Q: The most distinctive residue on this target is a glycine in a loop between two strands. With no side chain of its own, it leaves its backbone open to an antibody. The target is a DUF6894 family protein from Devosia, and the binder is an antibody Fv. What are the two sequences, and what surrounds that glycine?
Target: MSVFYFDVVQNGDLEIDHVGIECRNIEHAQAEAQRAAMEMAMELGASELVLKIVVADQNYRQVLWLTIMIASGEIQPLAETRH
Starting antibody, heavy chain (HC) then light chain (LC): VH: QVQLQQSDAELVKPGASVKISCKASGYTDPRDYMHWVKQKPEQGLEWIGYIDVYDGIAKYNEKFKGKATLTADKSSSTAYMQLNSLTSEDSAVYFCKMTVGDYWGQGTTLTVSS VL: DIVMTQSQKFMSTSLGNRVSVTCKASQNVGKKLAWFQQKPGQSPKTLIYSASKRASGVPDRFTGSGSGTDFTLTINNVQSEDLAEYFCQQSKNLPRTFGGGTKLEIK

Computed backbone of the complex, before any changes:
Amino acid sequence: MSVFYFDVVQNGDLEIDHVGIECRNIEHAQAEAQRAAMEMAMELGASELVLKIVVADQNYRQVLWLTIMIASGEIQPLAETRH
Amino acid sequence: QVQLQQSDAELVKPGASVKISCKASGYTDPRDYMHWVKQKPEQGLEWIGYIDVYDGIAKYNEKFKGKATLTADKSSSTAYMQLNSLTSEDSAVYFCKMTVGDYWGQGTTLTVSS
Amino acid sequence: DIVMTQSQKFMSTSLGNRVSVTCKASQNVGKKLAWFQQKPGQSPKTLIYSASKRASGVPDRFTGSGSGTDFTLTINNVQSEDLAEYFCQQSKNLPRTFGGGTKLEIK
């Protein structure tokens, strides 16, 4: 078990994690980052989003990152001519 | 302290292209994004887009797609914005802004004169 | 796009007074709102991020409040160096958008 820090970059805005989360290993920290990113995206409810999490170990060495991107748009029905 | 140094003012003709540079120290942090902002005296500020200097992935305001192209050279810690098909509406001051440390460049004035 | 509206373009006050600059978002932006100060002839500078958190080196007479759609930058004990234009910006959705700005004059 060791503490990992999860810095968040949301649409180009950085928020540094000063608290951290205890994880069994780096694989557990990666799973926590994925879960946190999905929860944050749902809570924001944005139709356009770029969310990046950078994970650091207890020595503040950056060990992994992940990015979630959301984009959406409406598809206008094309006018069709039937014969 | 990080300083963002932008390239010098440009005077160009309509239809031309220009490439504005923004040099920073230390683009090795994966949290660093470089934003670009347009300011016209009486129209305020517009966000153009950003580039993730670490991996080169850029995101654009739809208004500036096709107008602006963002690139970065990690080895020289320099971000670039190319503006194409210039018109008088592109005359403005352009700023770069870094995510880490919240630093702004000094601005680059672009004048498009017929 | 989320439209950010600063209803007052100009404000005038005296040294030592308290002023409030308002900003309204067309959609809920939570706390993803920043305030910038731009002095004449200079680049913008971040005052407040996350609606209420002061950036490093910003005097505590600057306070930000609000969430959702209605936000306020309050400047207590206005000083002569506070002569500037103030902008809000949301970062919840792309494109990131700025308010139109509020110019503060000091009598």
């Amino acid at each position: 078990m060791s503490v990992f820090y999860f810095d968040v970059v949301q649409n180009g805005d950085l928020e540094i994690d000063h608290v951290g989360i205890e994880c069994r290993n780096i694989e557990h920290a990666q799973a926590e980052a994925q879960r946190a990113a999905m929860e944050m995206a749902m809570e924001l409810g944005a139709s356009e989003l770029v969310l990046k999490i950078v994970v650091a170990d207890q020595n503040y060495r950056q060990v992994l990152w992940l990015t979630i991107m959301i984009a959406s748009g409406e598809i206008q029905p094309l006018a069709e001519t039937r014969h | 302290q990080v300083q963002l140094q932008q390239s010098d003012a440009e005077l160009v003709k309509p239809g031309a292209s220009v490439k504005i540079s923004c040099k920073a120290s230390g683009y090795t942090d994966p949290r660093d994004y470089m934003h670009w902002v347009k300011q016209k005296p009486e129209q305020g500020l517009e966000w153009i887009g950003y580039i993730d200097v670490y991996d080169g992935i850029a995101k654009y305001n739809e208004k500036f797609k096709g107008k602006a192209t963002l690139t970065a050279d990690k080895s020289s810690s320099t971000a670039y914005m190319q503006l194409n098909s210039l018109t008088s509406e592109d005359s403005a001051v352009y700023f770069c802004k870094m995510t880490v440390g919240d630093y702004w460049g000094q601005g680059t004035t672009l004048t498009v004169s017929s | 796009d989320i439209v950010m509206t600063q209803s007052q373009k100009f404000m005038s006050t005296s040294l030592g007074n308290r002023v409030s600059v308002t900003c309204k978002a067309s959609q809920n932006v939570g706390k993803k709102l920043a305030w910038f100060q731009q002095k004449p002839g200079q680049s913008p500078k971040t005052l407040i991020y996350s609606a209420s958190k002061r950036a490093s080196g910003v005097p505590d007479r600057f306070t930000g409040s609000g969430s959702g759609t209605d936000f306020t930058l309050t400047i207590n004990n206005v000083q002569s160096e506070d002569l500037a234009e103030y902008f809000c910006q949301q970062s919840k959705n792309l494109p990131r958008t700025f308010g139109g700005g509020t110019k503060l004059e000091i009598k």

A: The glycine is target Gly12. HC Tyr33, His35 and Tyr50 rest against it, and the side chains of HC His35 and Thr99 hydrogen-bond to its backbone. Acidic Asp13 lies beside it, while Lys52 and Trp65 sit on neighboring strands. Numbering runs sequentially along each chain. Every structure here, and every effect on binding, comes from a prediction model's view of the interface; nothing is measured in a laboratory.

Q: The first variant carries three mutations: HC tyrosine 33 to phenylalanine in CDR-H1, HC aspartate 55 to glutamate in CDR-H2, and LC serine 91 to lysine in CDR-L3. What happens?

A: In the parent sequence, Tyr33 lies against target Val9, Gly12 and Lys52, Asp55 only grazes Lys52 and Trp65, and Ser91 hydrogen-bonds to Asp13. Predicted binding is greatly improved, so all three mutations enter the parent sequence. Phe33 keeps the same neighbors. Glu55 forms a salt bridge with Lys52, lies on Trp65 and hydrogen-bonds to Thr67, while Lys91 forms a salt bridge with Asp13. The new charge pairs probably help, though the mutations are not tested separately.

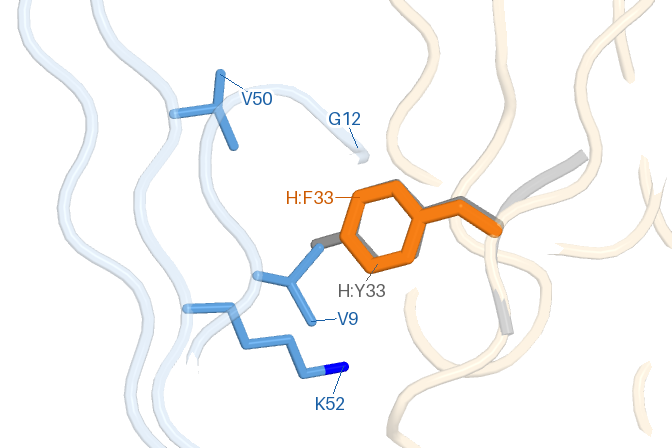
HC tyrosine 33 to phenylalanine, old side chain gray and new one orange, with target Val9, Gly12, Val50 and Lys52 in blue. Throughout, dashed lines are the polar contacts of just the one model drawn; the text follows the consensus of the predictions, so the two can differ.

Q: Next come HC proline 30 to glycine, in CDR-H1, and HC tyrosine 54 to arginine, in CDR-H2. What do they replace?

A: Pro30 hydrogen-bonds through its backbone to target Lys52 and covers Val54 and Gln62; Tyr54 lies on Trp65. The variant is expected to reduce affinity strongly, and the parent sequence stands. Gly30 keeps the backbone bond and adds one to Gln62, but its side-chain contact is gone, and Arg54 finds no lasting partner. Lost contact surface is a likely reason.

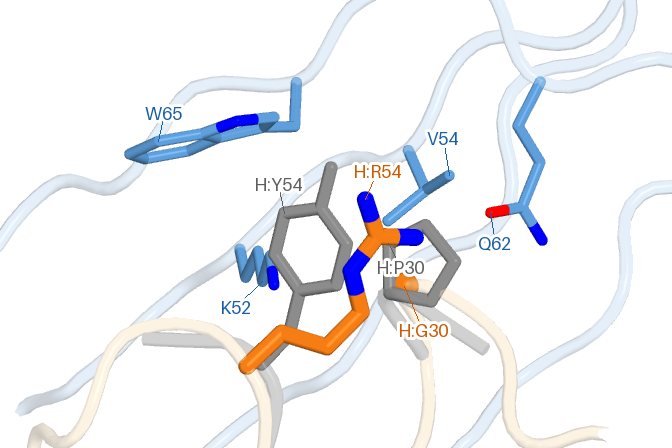
HC proline 30 to glycine and tyrosine 54 to arginine, with target Lys52, Val54, Gln62 and Trp65.

Q: What about HC phenylalanine 33 to tyrosine, tyrosine 50 to glutamate and tyrosine 54 to phenylalanine together?

A: Phe33 touches target Val9, Gly12 and Lys52, Tyr50 lies on Asn11 and Gly12, and Tyr54 covers Trp65. The modelled interface deteriorates badly, so the parent sequence is kept. The model finds no binding arrangement it trusts, and new contacts cannot be read. Glu50 gives up an aromatic ring for a charged chain, which may contribute, but the three effects cannot be separated.

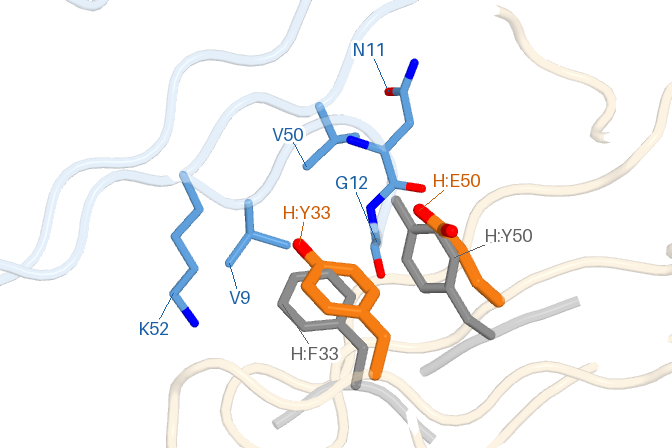
HC phenylalanine 33 to tyrosine and tyrosine 50 to glutamate, with target Val9, Asn11, Gly12, Val50 and Lys52.

Q: Suppose HC tyrosine 54 becomes proline and HC threonine 99, in CDR-H3, becomes glutamate.

A: Tyr54 covers target Trp65. Thr99 hydrogen-bonds to the backbone of Gly12 and touches Leu14. The predicted effect is strongly negative, and the parent sequence does not change. Pro54 no longer holds Trp65, and Glu99 sits near Asp13, another negative charge. Repulsion there is a plausible cause, alongside the lost aromatic contact.

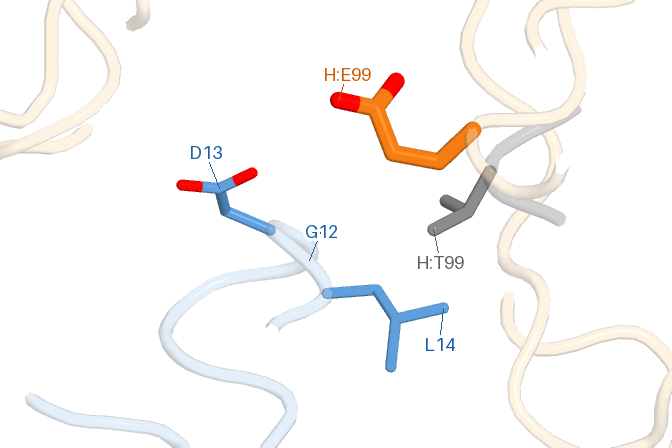
HC threonine 99 to glutamate, with target Gly12, Asp13 and Leu14.

Q: Could HC histidine 35 to arginine, in CDR-H1, work alongside HC lysine 59 to threonine, in CDR-H2?

A: His35 rests on target Gly12 and hydrogen-bonds to its backbone; Lys59 forms a salt bridge with Glu48 and lies along Val50. This variant is computed to be highly unfavorable, leaving the parent sequence in place. Arg35 does gain a salt bridge with Asp13, but Thr59 is too short and uncharged to replace the pairing with Glu48. The new charge pair apparently does not repay what is lost.

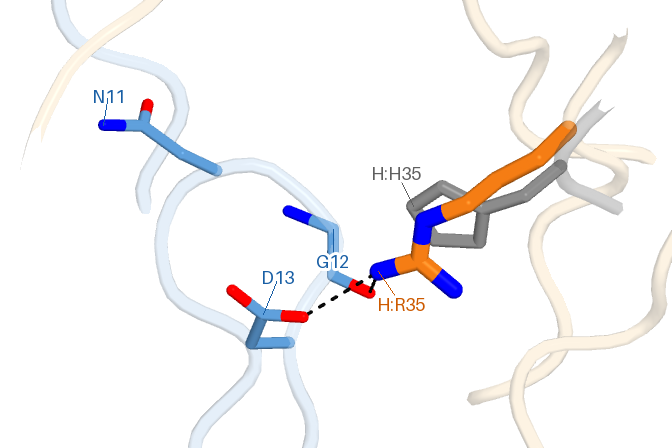
HC histidine 35 to arginine, with target Asn11, Gly12 and Asp13.

Q: The next variant joins HC proline 30 to isoleucine, HC aspartate 52 to asparagine in CDR-H2, and LC lysine 32 to alanine in CDR-L1. What is at stake?

A: Pro30 has its backbone bond to target Lys52 and its contacts with Val54 and Gln62. HC Asp52 forms a salt bridge with target Lys52, and LC Lys32 does so with Asp13 and Glu15. Predicted binding is sharply reduced, and the parent sequence remains. No dependable arrangement emerges, so the new contacts are unknown. Neither asparagine nor alanine carries a charge, so losing the salt bridges is a reasonable suspect.

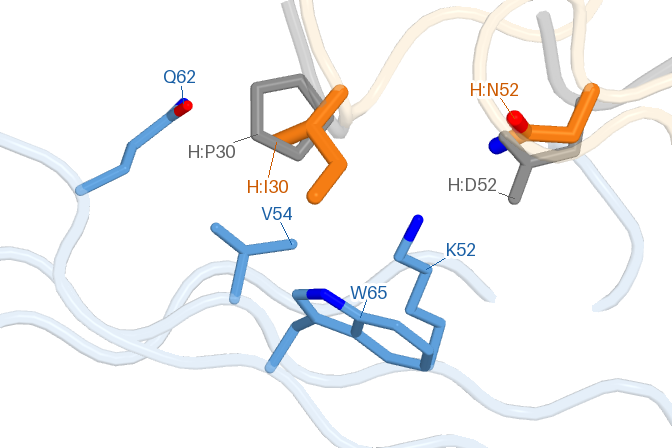
HC proline 30 to isoleucine and aspartate 52 to asparagine, with target Lys52, Val54, Gln62 and Trp65.

Q: And HC aspartate 29 to tyrosine, histidine 35 to tryptophan and isoleucine 57 to leucine?

A: Asp29, in CDR-H1, hydrogen-bonds to target Gln62. His35 contacts Gly12 and bonds to its backbone, and Ile57, in CDR-H2, lies on Met69. The variant is expected to reduce affinity by a wide margin, so the parent sequence holds. Again the model offers no trustworthy arrangement. Tryptophan is much bulkier than histidine and may not fit against Gly12, but the contacts cannot confirm this.

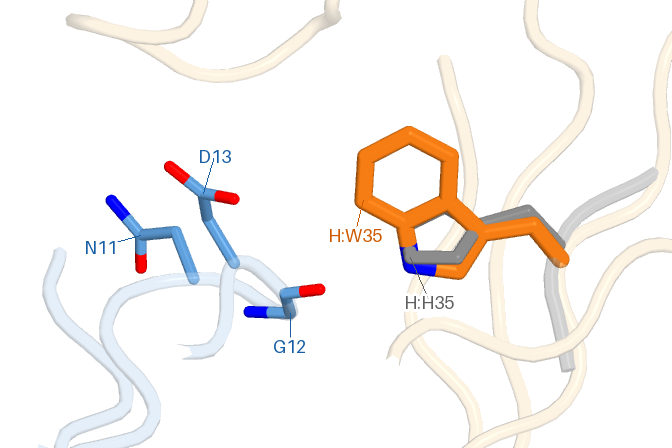
HC histidine 35 to tryptophan, laid onto the earlier design's pose, with target Asn11, Gly12 and Asp13.

Q: Now HC tyrosine 50 to histidine, HC alanine 58 to threonine and LC lysine 32 to arginine. Where do these sit?

A: Tyr50 lies on target Asn11 and Gly12, Ala58 in CDR-H2 has no settled contact, and LC Lys32 pairs with Asp13 and Glu15. The modelled interface improves clearly, and the variant becomes the parent sequence. His50 keeps Asn11 only, and Thr58 just brushes Met69. Arg32 retains both salt bridges and adds contact and a hydrogen bond with Gln10. Arginine's larger polar group probably suits this acidic patch, though its share of the gain is not isolated.

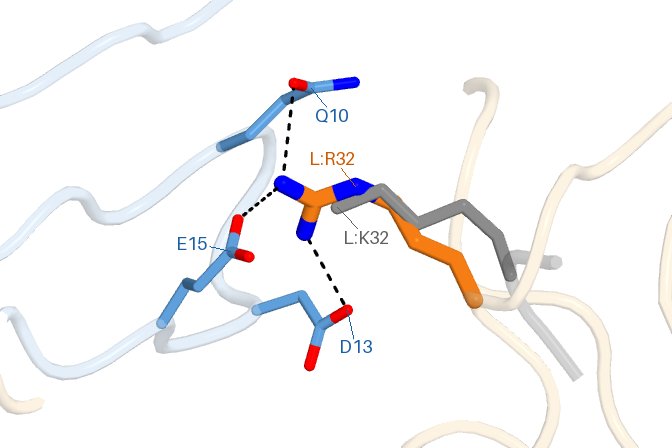
LC lysine 32 to arginine, with target Gln10, Asp13 and Glu15.

Q: What if HC phenylalanine 33 becomes tyrosine, HC glutamate 55 aspartate and LC arginine 32 lysine?

A: Phe33 touches target Val9, Gly12 and Val50. Glu55 pairs with Lys52, covers Trp65 and bonds to Thr67; LC Arg32 engages Gln10, Asp13 and Glu15. Predicted binding is reduced by a large amount, and the parent sequence stays. Tyr33 keeps its neighbors, but Asp55 reaches its partners only weakly, and Lys32 retains just the Asp13 salt bridge. The shorter acid and the weakened light-chain contacts probably matter most.

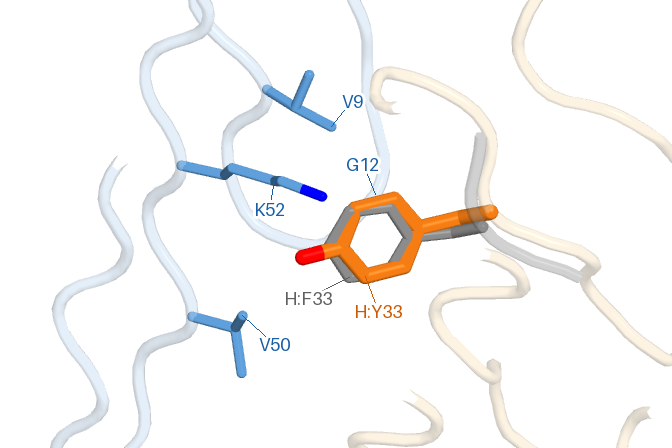
HC phenylalanine 33 to tyrosine, with target Val9, Gly12, Val50 and Lys52.

Q: Consider HC isoleucine 57 to asparagine with HC aspartate 102 to histidine, in CDR-H3.

A: Ile57 lies on target Val50 and Met69, while Asp102 has no stable contact. The pair is computed to be clearly favorable, and both mutations join the parent sequence. Asn57 keeps Met69 but not Val50, and His102 still has no stable partner. The contacts do not explain the gain.

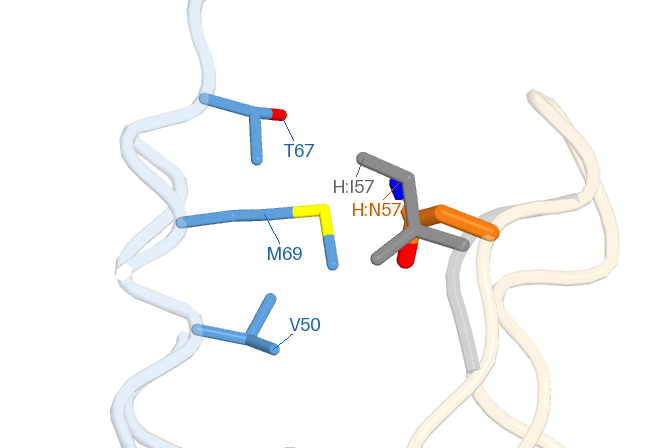
HC isoleucine 57 to asparagine, with target Val50, Thr67 and Met69.

Q: Do HC histidine 35 to asparagine and threonine 99 to proline change the grip on the glycine?

A: Both original side chains hydrogen-bond to the backbone of target Gly12, and His35 also rests on it. The predicted effect is negative, though not among the most severe, and the parent sequence is retained. Neither Asn35 nor Pro99 holds a steady contact. HC Val100 gains Leu14, but HC His50 loses Asn11. The missing hydrogen bonds are the likeliest reason.

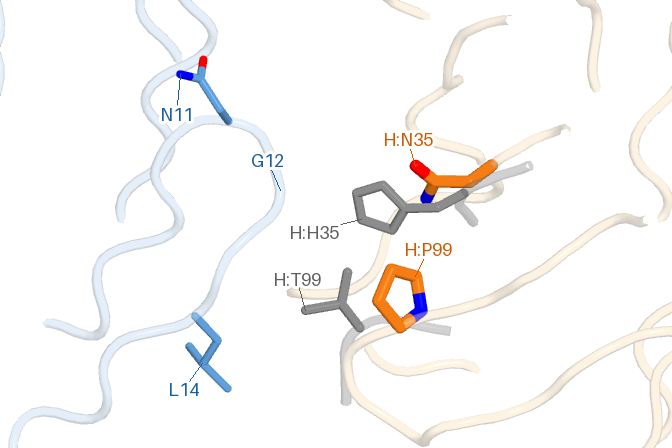
HC histidine 35 to asparagine and threonine 99 to proline, with target Asn11, Gly12 and Leu14.

Q: Then HC phenylalanine 33 to leucine, histidine 50 to alanine and aspartate 52 to isoleucine?

A: Phe33 touches target Val9, Gly12 and Val50, His50 lies on Asn11, and Asp52 forms a salt bridge with Lys52. The modelled interface deteriorates severely, so the parent sequence is unchanged. The predicted arrangement is too uncertain to interpret. Two aromatic rings and a negative charge disappear together, which could account for the drop.

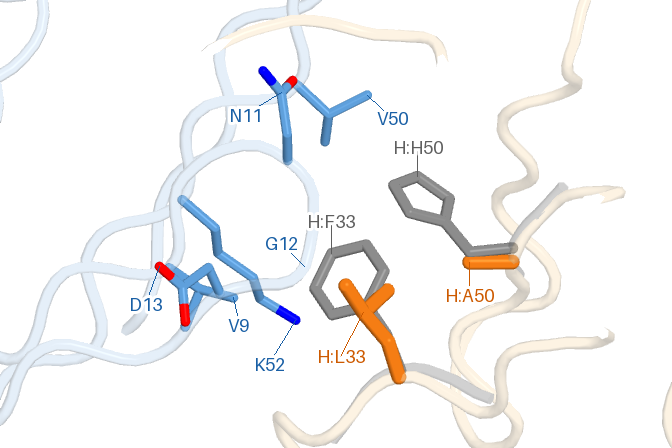
HC phenylalanine 33 to leucine and histidine 50 to alanine, laid onto the earlier design's pose, with target Val9, Asn11, Gly12, Asp13, Val50 and Lys52.

Q: How about HC phenylalanine 33 to tyrosine, histidine 50 to tyrosine and asparagine 57 to isoleucine, the residues the antibody starts with?

A: Phe33 sits on target Val9, Gly12 and Val50, His50 on Asn11, and Asn57 on Met69. The variant is expected to reduce affinity greatly, and the parent sequence persists. Tyr33 loses Val50, Tyr50 regains Gly12, and Ile57 keeps Met69. Elsewhere, HC Lys59 loses its bond to the backbone of Ile70, and LC Lys92 loses its backbone bond to Asn11. These scattered losses fit the result without showing which mutation causes it.

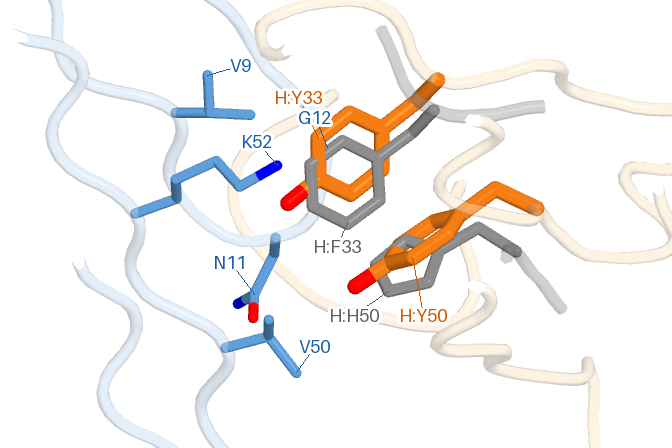
HC phenylalanine 33 to tyrosine and histidine 50 to tyrosine, with target Val9, Asn11, Gly12, Val50 and Lys52.

Q: What do HC proline 30 to tyrosine and LC leucine 94 to methionine, in CDR-L3, do?

A: Pro30 bonds through its backbone to target Lys52 and covers Val54 and Gln62; LC Leu94 touches Asn11 and Glu48. Predicted binding is reduced, less drastically than in many variants, and the parent sequence continues. Tyr30 keeps all those contacts and adds a backbone bond to Gln62, but HC Tyr54 lets go of Trp65 and Met94 loses Glu48. The larger Tyr30 may disturb its surroundings, though this is uncertain.

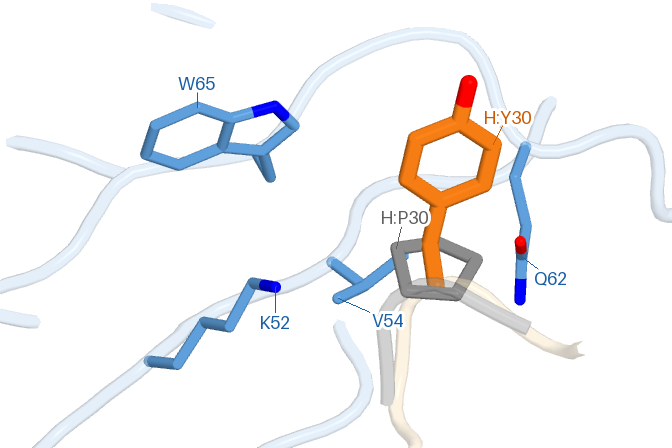
HC proline 30 to tyrosine, with target Lys52, Val54, Gln62 and Trp65.

Q: And HC proline 30 to arginine, tyrosine 54 to aspartate and glutamate 55 to aspartate?

A: Pro30 contacts target Lys52, Val54 and Gln62, Tyr54 covers Trp65, and Glu55 engages Lys52, Trp65 and Thr67. The variant is computed to be highly unfavorable and is not carried forward. No reliable arrangement appears. Replacing the aromatic Tyr54 with a small charged residue probably costs contact with Trp65, but the mutations cannot be judged apart.

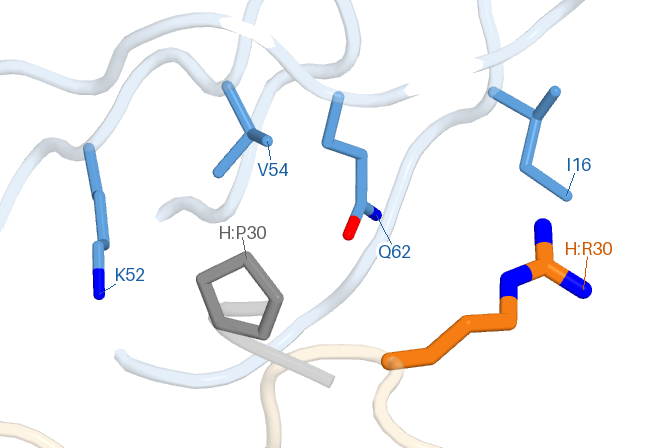
HC proline 30 to arginine, laid onto the earlier design's pose, with target Ile16, Lys52, Val54 and Gln62.

Q: Which sequence is best overall, and how does it differ from the start?

A: It is the parent sequence set by HC asparagine 57 and histidine 102. It also carries HC Phe33, His50, Glu55 and Thr58, with LC Arg32 and Lys91. Its predicted binding is far better than the starting antibody's.
Best sequence: VH: QVQLQQSDAELVKPGASVKISCKASGYTDPRDFMHWVKQKPEQGLEWIGHIDVYEGNTKYNEKFKGKATLTADKSSSTAYMQLNSLTSEDSAVYFCKMTVGHYWGQGTTLTVSS VL: DIVMTQSQKFMSTSLGNRVSVTCKASQNVGKRLAWFQQKPGQSPKTLIYSASKRASGVPDRFTGSGSGTDFTLTINNVQSEDLAEYFCQQKKNLPRTFGGGTKLEIK

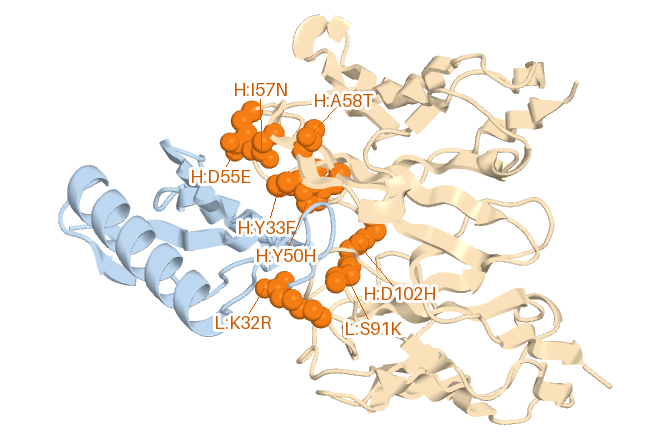
The whole final complex, target pale blue and binder pale orange, with the side chains that differ from the start as orange spheres.

Q: So what does this target want from a binder?

A: The predictions favor matching charge on two sides. Target Lys52 calls for acids at HC 52 and 55, with glutamate preferred to the shorter aspartate at 55. Target Asp13 and Glu15 call for basic side chains at LC 32 and 91, with arginine looking better than lysine at 32. HC Lys59 appears useful opposite Glu48.

Around Gly12, the predictions favor keeping HC His35 and Thr99, whose side chains bond to its backbone; an acid at 99 risks repulsion from Asp13. Phenylalanine looks best at HC 33 and histidine at 50. Proline at HC 30 and tyrosine at 54, over Trp65, are also worth keeping, since every variant replacing either one fares worse. Asparagine at HC 57 belongs to the best sequence, but the contacts do not say why.

Since every variant combines mutations, these remain preferences for whole combinations, not proven effects of single residues.